The target is a Nudix hydrolase domain-containing protein from the Patescibacteria group.

Target sequence: MKKNYAIYQVAFKIFLRKGNNVLFLKLSNKDTWDWPGGRADKNEGRVPIKKILAREIREELGSDIKYKIGKIAFQYRRKCNAKNLYNLITVYEGEYISGGIKLSNEHNTYQWLNPKKFRFNKRNYPNREEFAAFKEYLK

Starting minibinder sequence: SLLAEMALLFLDSPSDGGVDIEMQNKNQAVKGRLLKKDGNTVTVRYRVVDFRDGKVVSIINAVETFYVERRQ

In silico complex, binder last:
Amino acid sequence: MKKNYAIYQVAFKIFLRKGNNVLFLKLSNKDTWDWPGGRADKNEGRVPIKKILAREIREELGSDIKYKIGKIAFQYRRKCNAKNLYNLITVYEGEYISGGIKLSNEHNTYQWLNPKKFRFNKRNYPNREEFAAFKEYLK
Amino acid sequence: SLLAEMALLFLDSPSDGGVDIEMQNKNQAVKGRLLKKDGNTVTVRYRVVDFRDGKVVSIINAVETFYVERRQ
Repeated sequence: MKKNYAIYQVAFKIFLRKGNNVLFLKLSNKDTWDWPGGRADKNEGRVPIKKILAREIREELGSDIKYKIGKIAFQYRRKCNAKNLYNLITVYEGEYISGGIKLSNEHNTYQWLNPKKFRFNKRNYPNREEFAAFKEYLK
Repeated sequence: SLLAEMALLFLDSPSDGGVDIEMQNKNQAVKGRLLKKDGNTVTVRYRVVDFRDGKVVSIINAVETFYVERRQ
């Protein structure tokens, strides 16, 4: 019998802290919020994970930002547009050190705020698994 | 506007003061601190920087009280 393993895309994100504040990105023309990062490319199967995340951060936030990537913070899945395909997202802790942010066209706004001092809802985080993981991590 | 978005975020905060937000898009950067909240109003100390073609064209510092309608 042929094994029927699940196939996932994988993505890496950073929960980037500057003191008590965390960097949030807003997707262009949407109320949906996100963290910096994105999917591994097909040819990155042998690239160290933190280097993949660093590439994504450079693409989304520019090259002037300096930061550290720490340990895994939380995980969630998002359904892809293709039938029976999911994206497994791993969010790493991170520490902002210095430097400016230059957003790519994917995001139109960034903000720094203390997530323990604000309420989020389905409009910001419409994926229920993502929202639950985020809330549990902040406890 | 970024100020309007910031005011809504402050309204949704459980804190009555002492929280900060920084926001930026390609046209504006805003820093704000919640000073006071009363019902649907928030009083914010803020600095707004406007950009054109990546260059600063305006800086405003102010304290302002915003009336904010909540979304259910």

All structures and outcomes described here come from computation rather than measurement.

## Step 1: Tyr67Phe

Relative to the starting design, Tyr67Phe gives an equivalent predicted binder. The mutation removes a hydroxyl from the binder's fourth strand, where neither ring makes steady contact with the target. The starting sequence remains the working design.

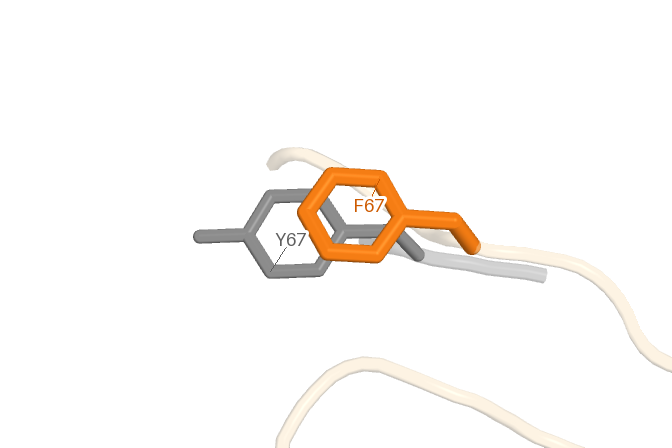
Tyr67Phe, with the old side chain gray and the new one orange; target residues, blue in these close-ups, are too distant to appear here. The close-ups each come from a single predicted structure, whose polar contacts are dashed; the text counts only contacts that most of the models share.

## Step 2: Leu9Val

Leu9Val neither helps nor hurts predicted binding. Leu9, in the binder's first helix, rests against target Trp33. Valine keeps that contact and also meets target Phe118, while binder Ile21 shifts from Phe118 to Leu113. The patch seems to accommodate either aliphatic side chain, and leucine is retained.

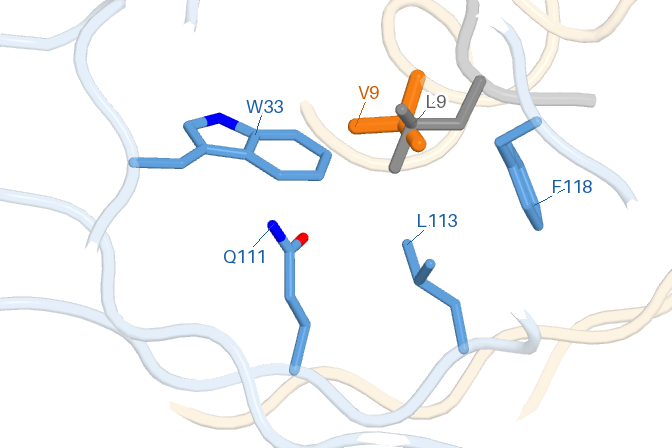
Leu9Val beside target Trp33, Gln111, Leu113 and Phe118.

## Step 3: Leu9Phe/Ser13His/Glu22Phe

Bearing Leu9Phe/Ser13His/Glu22Phe, the binder is predicted to bind far less strongly and cannot be placed reliably on the target. In the working design, Leu9 touches target Trp33, and loop residue Ser13 lies against Phe118 and hydrogen-bonds to the Lys117 backbone. Glu22, on the binder's first strand, forms a salt bridge with target Lys18. Crowding by the new rings or loss of that bridge could be responsible. The set is discarded.

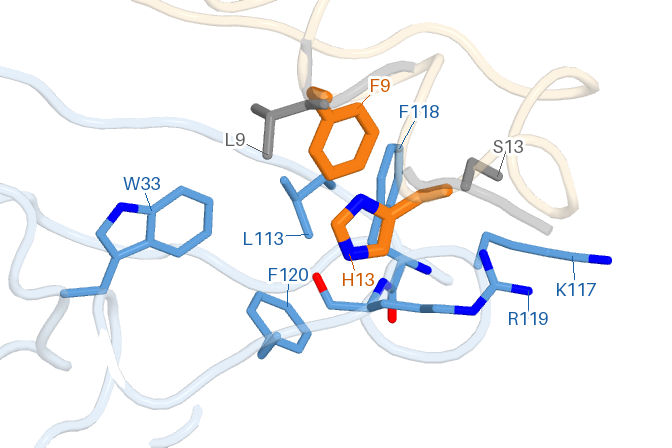
Ser13His and Leu9Phe laid onto the earlier design's pose, near target Trp33, Leu113 and Lys117 through Phe120.

## Step 4: Pro14Asp/Ile60Lys/Val63Thr

The computed affinity of Pro14Asp/Ile60Lys/Val63Thr improves over the working design, and this variant replaces it. Binder Pro14 nestles against the target's Lys117–Arg119 loop. Aspartate trades that packing for a salt bridge with Arg119 and a backbone hydrogen bond with Lys117, plausibly because it has the amide hydrogen that proline lacks. Binder Phe10 loses its contact with Phe118, and Ser13 its bond to Lys117.

Positions 60 and 63, on the fourth strand, have no lasting target contact. Position 14 is thus the likeliest source of the gain, although it is not tested alone here.

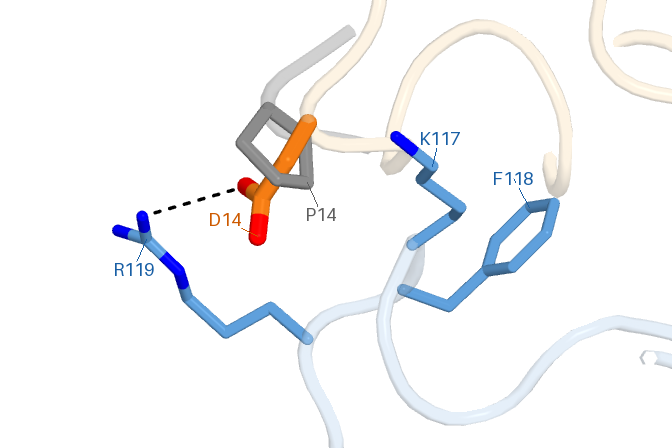
Pro14Asp beside target Lys117, Phe118 and Arg119.

## Step 5: Ile21Val/Gln24Phe/Asn25Leu

When Ile21Val/Gln24Phe/Asn25Leu is modeled, the complex is destabilized, so the working design stands. All three mutations lie on the binder's first strand. Val21 still touches target Phe118, and Leu25 packs against Thr109, which asparagine only grazes. Phe24 preserves the backbone pairing and packing with target Tyr110 but cannot make the side-chain hydrogen bond of glutamine. That missing polar contact is one possible cause.

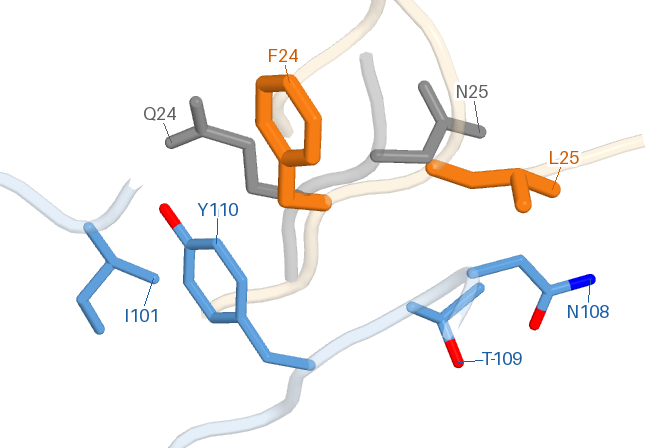
Gln24Phe and Asn25Leu near target Ile101, Asn108, Thr109 and Tyr110.

## Step 6: Glu5Gln/Glu22Ala/Asn25Gln

Glu5Gln/Glu22Ala/Asn25Gln makes a much poorer predicted binder than the working design and is dropped. Gln5, in the helix, and Gln25 form hydrogen bonds with target Lys26 and Thr109, respectively, where their predecessors hardly make contact. Ala22 stays paired with target Trp112 but gives up the salt bridge to Lys18, and binder Val19 leaves Lys117. The new neutral hydrogen bonds apparently cannot offset these losses.

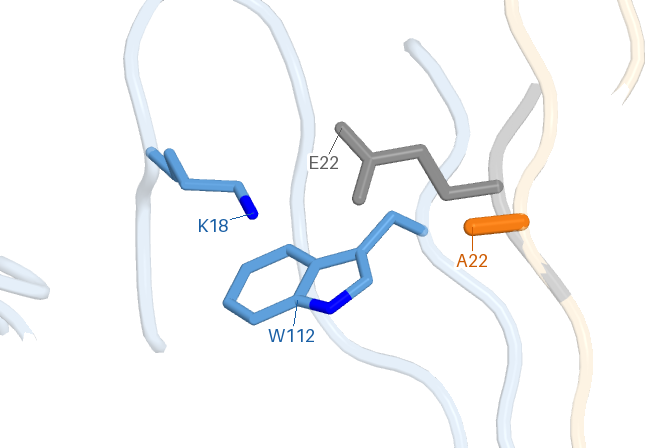
Glu22Ala beside target Lys18 and Trp112.

## Step 7: Ser15Glu/Lys31Thr

Ser15Glu/Lys31Thr helps predicted binding and is carried forward. Ser15, in the binder's loop, scarcely reaches target Lys117, whereas the longer glutamate lies along the lysine and pairs with its charge. Nearby, binder Phe10 regains Phe118, and the backbones of Leu11 and Asp12 hydrogen-bond to Arg119. Position 31, on the second strand, stays off the interface, so the contacts point toward Glu15 without isolating it.

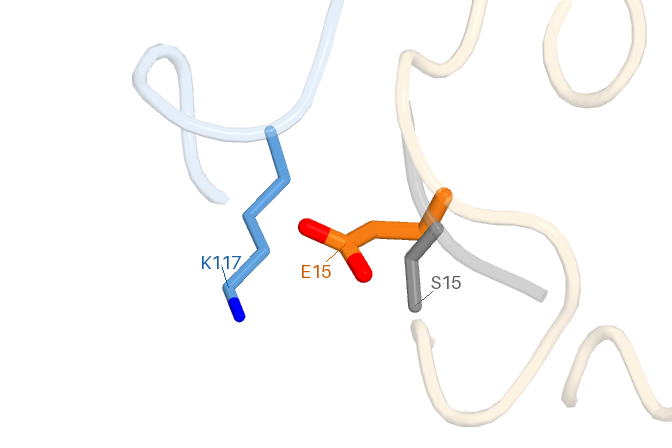
Ser15Glu beside target Lys117.

## Step 8: Glu5Met/Glu15Tyr/Gln24Leu

With Glu5Met/Glu15Tyr/Gln24Leu, the binder is expected to bind far more weakly, and no dependable binding position emerges. The mutations remove the carboxylates that pair with target Lys26 and Lys117, along with the amide that hydrogen-bonds to Tyr110. Greasier side chains seem a poor exchange for these polar groups taken together, and none is kept.

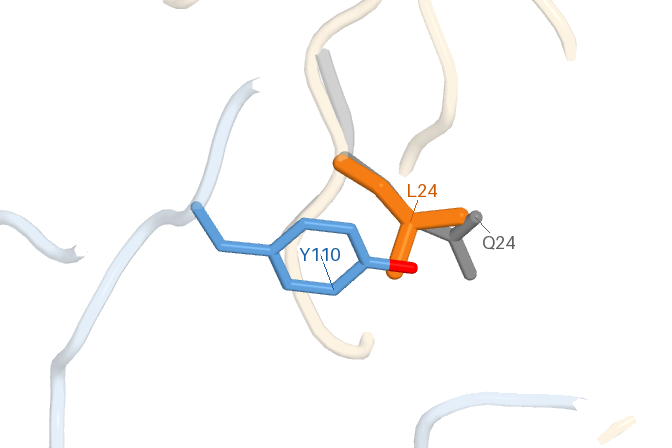
Gln24Leu beside target Tyr110.

## Step 9: Glu5Asn/Leu11Trp/Val19Tyr

In silico, the affinity of Glu5Asn/Leu11Trp/Val19Tyr declines sharply, and the working design is unchanged. Asn5 loses the salt bridge to target Lys26, and Trp11 loses the backbone hydrogen bond to Arg119. On the first strand, Val19 touches both Lys117 and Phe118, but tyrosine keeps only Lys117. Binder Phe10 and Ser13 also leave Phe118 as Leu9 and Asp12 move onto it, suggesting that the large rings disturb the fit around the target loop.

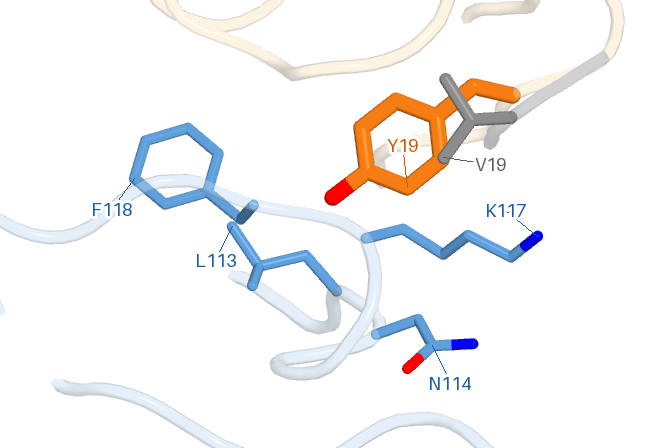
Val19Tyr near target Leu113, Asn114, Lys117 and Phe118.

## Step 10: Ser13Val

When Ser13Val is modeled, the stability of the complex is essentially unaffected. Serine here hydrogen-bonds with target Lys117 and Arg119 and rests on Phe118, while valine only brushes the loop. Binder Phe10, Val19 and Ile21 lose Phe118, but Leu9 and Asp12 pick it up, which may compensate. Serine stays.

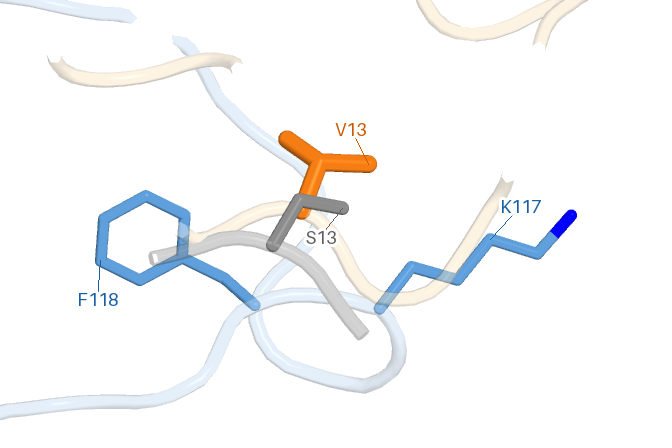
Ser13Val beside target Lys117 and Phe118.

## Step 11: Glu5Arg/Glu22Leu

Relative to the working design, Glu5Arg/Glu22Leu is a far poorer predicted binder, with no trustworthy placement on the target. Arg5 puts a positive charge where glutamate pairs with target Lys26, and Leu22 cannot form the salt bridge with Lys18. This step alone cannot say which change matters more, and both are discarded.

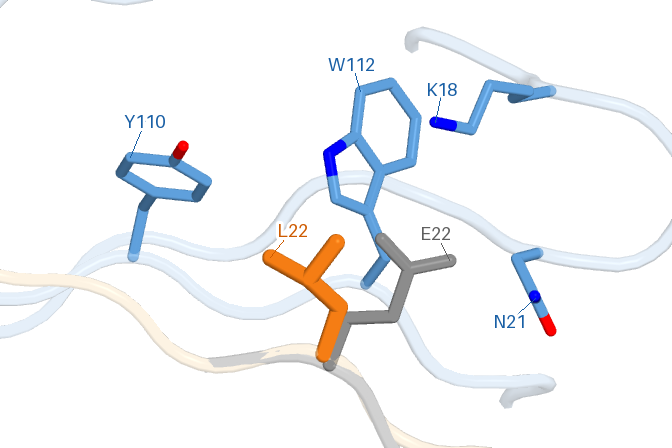
Glu22Leu near target Lys18, Asn21, Tyr110 and Trp112.

## Step 12: Asp14Lys

Asp14Lys improves predicted binding and joins the working design. It gives up the salt bridge with target Arg119 and brings a positive charge to an already basic loop. However, lysine keeps the backbone bond with Lys117, packs along Lys117, Phe118 and Arg119, and hydrogen-bonds to the Lys116 backbone. Binder Leu11 and Ser13 lose their bonds to Arg119 and Lys117, respectively. A likely reading is that lysine's hydrocarbon stem restores the packing that proline offered while preserving the backbone bond that proline cannot donate.

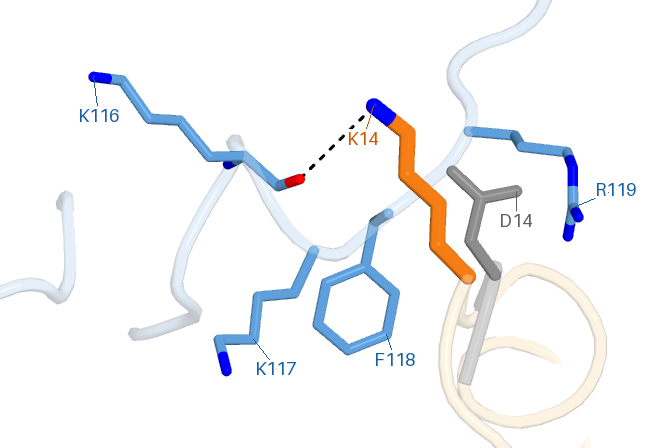
Asp14Lys beside target Lys116, Lys117, Phe118 and Arg119.

## Step 13: Thr63Val

Bearing Thr63Val, the binder is predicted to bind with about the same strength. This reversion on the fourth strand creates no target contact, and it suggests that Val63Thr contributed little in step 4. Threonine remains.

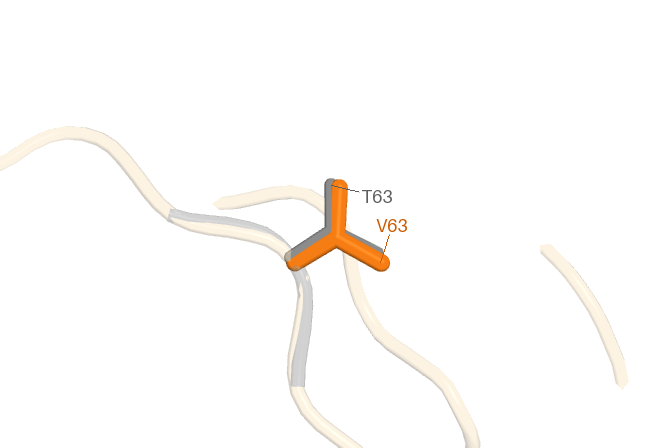
Thr63Val, with no target residue near enough to be drawn.

## Step 14: Arg52Lys/Asn61Asp

The computed affinity of Arg52Lys/Asn61Asp is on par with the working design. These positions, on the binder's third and fourth strands, engage the target neither before nor after mutation, which fits the lack of effect. The pair is not adopted.

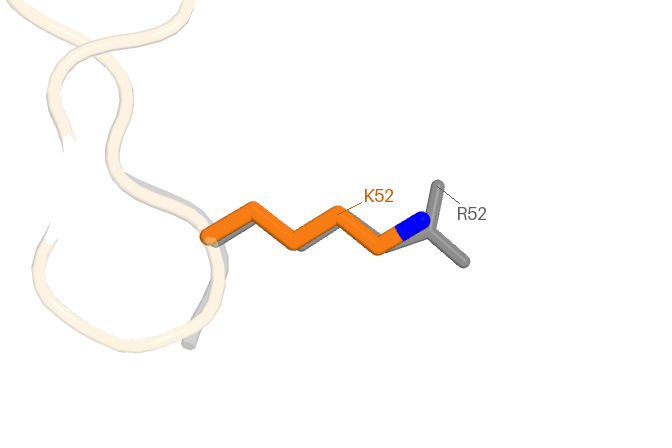
Arg52Lys, with no target residue in range.

## Step 15: Glu5Arg

When Glu5Arg is modeled alone, the complex is about as stable as before, and glutamate is kept. The salt bridge with target Lys26 gives way to two neighboring positive charges, so that bridge appears dispensable. By inference, Glu22Leu is the main liability in step 11, although the working design has since changed at position 14.

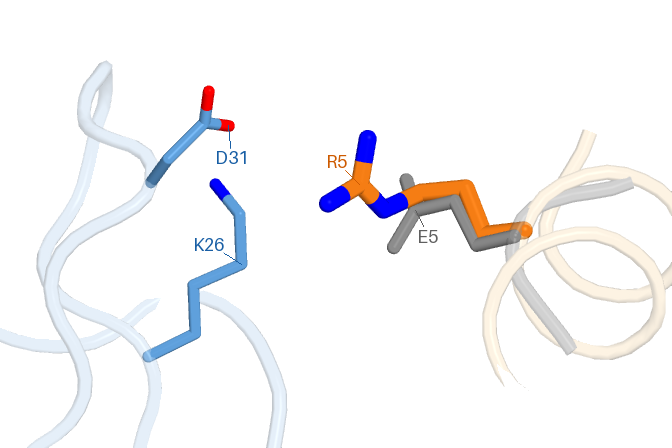
Glu5Arg near target Lys26 and Asp31.

## Step 16: Leu11Asp/Lys14Tyr/Met23Asp

Leu11Asp/Lys14Tyr/Met23Asp yields a much poorer predicted binder, whose position on the target is uncertain. In the working design, Leu11 only skims target Arg119, Lys14 lies along the target loop, and Met23 packs against Gln111. Tyrosine may fit the loop badly, or the aspartates may disrupt hydrophobic packing within the binder or at the interface. The causes cannot be separated, and the set is dropped.

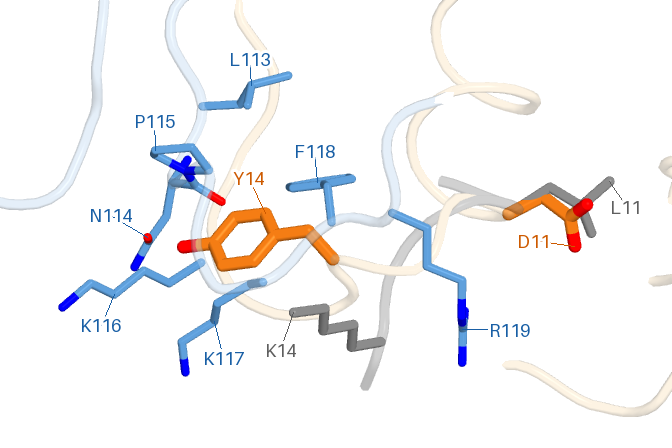
Lys14Tyr and Leu11Asp laid onto the earlier design's pose, near target Leu113 through Arg119.

## Step 17: Ser13Gly/Glu15Gln

Ser13Gly/Glu15Gln greatly hurts predicted binding and is not retained. Gly13 keeps its backbone bond to target Arg119 but no longer touches Phe118. Gln15 still lies against Lys117 but lacks the charge for a salt bridge, and binder Asp12 loses its backbone pairing with Arg119. Since position 13 tolerates valine, the lost charge is a reasonable suspect, though glycine may also make the loop too flexible.

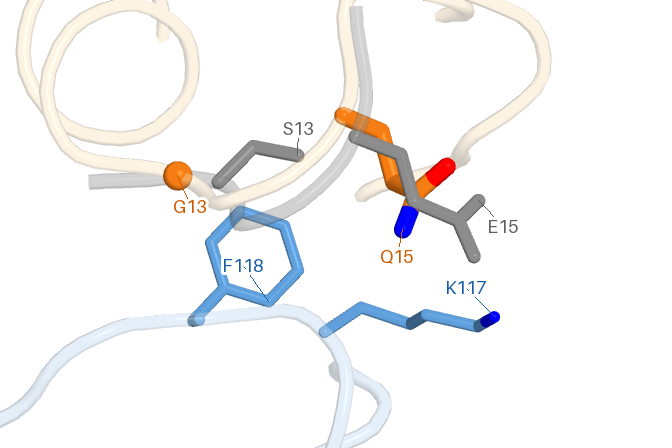
Ser13Gly and Glu15Gln beside target Lys117 and Phe118.

## Step 18: Lys14Leu

With Lys14Leu, the binder's predicted strength is essentially unchanged, and lysine stays. Leucine keeps the backbone bond with target Lys117 and the packing along Lys117, Phe118 and Arg119. The hydrogen bond to Lys116 disappears, as does the one from binder Ser13 to Arg119. This supports the idea that lysine's hydrocarbon portion matters more than its amino group.

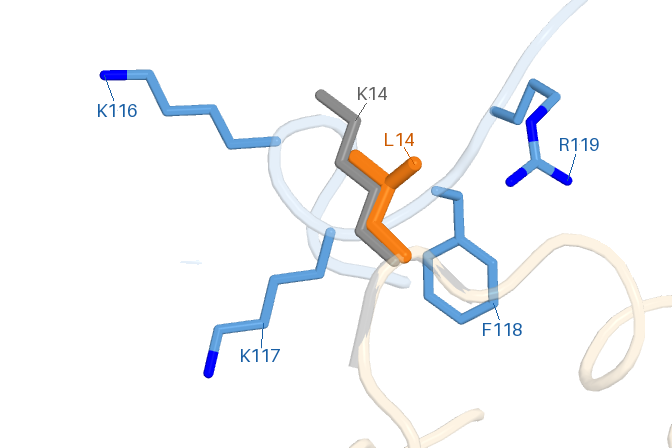
Lys14Leu beside target Lys116, Lys117, Phe118 and Arg119.

## The resulting design

The best design overall is the one reached in step 12. It differs from the start by Pro14Lys/Ser15Glu/Lys31Thr/Ile60Lys/Val63Thr, has a confidently modeled interface, and is predicted to bind far better.

Final sequence: SLLAEMALLFLDSKEDGGVDIEMQNKNQAVTGRLLKKDGNTVTVRYRVVDFRDGKVVSIKNATETFYVERRQ

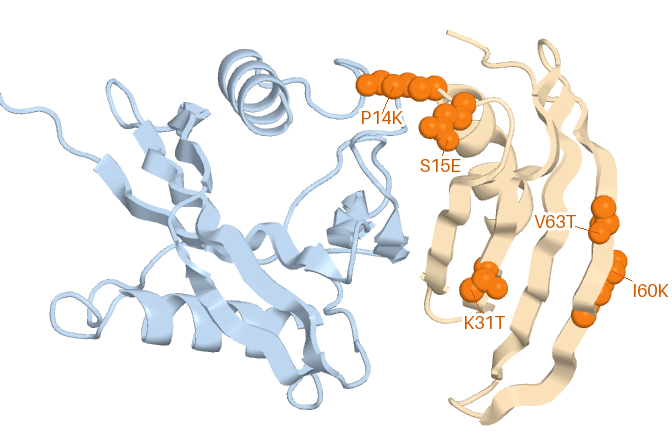
The final complex, with the target pale blue, the binder pale orange and the side chains that differ from the start as orange spheres.

## What the target wants from a binder

The predictions favor a binder that pairs a strand with target Tyr110 through Trp112 while gripping the Lys116–Arg119 loop. On the binder's strand, they favor Glu22 opposite target Lys18 and Gln24 against Tyr110, with Met23 resting on Gln111. Every variant that replaces one of these fares worse, though always alongside other mutations.

At the loop, the predictions favor a position 14 that can both make a backbone hydrogen bond and supply aliphatic packing, as lysine and leucine do. They also favor glutamate at 15, facing target Lys117. Binder Phe10, Val19 and Ile21 give target Phe118 a hydrophobic surround, and leucine or valine at 9 covers Trp33.

Position 5 tolerates charge reversal, position 13 accepts serine or valine, and the changes tested separately on the third and fourth strands make little difference. The changes to avoid are loss of the acids at 15 and 22, nonpolar replacements at 24 and, more tentatively, glycine at 13 or bulky rings around the target loop, which appear only in combinations predicted to bind much more weakly.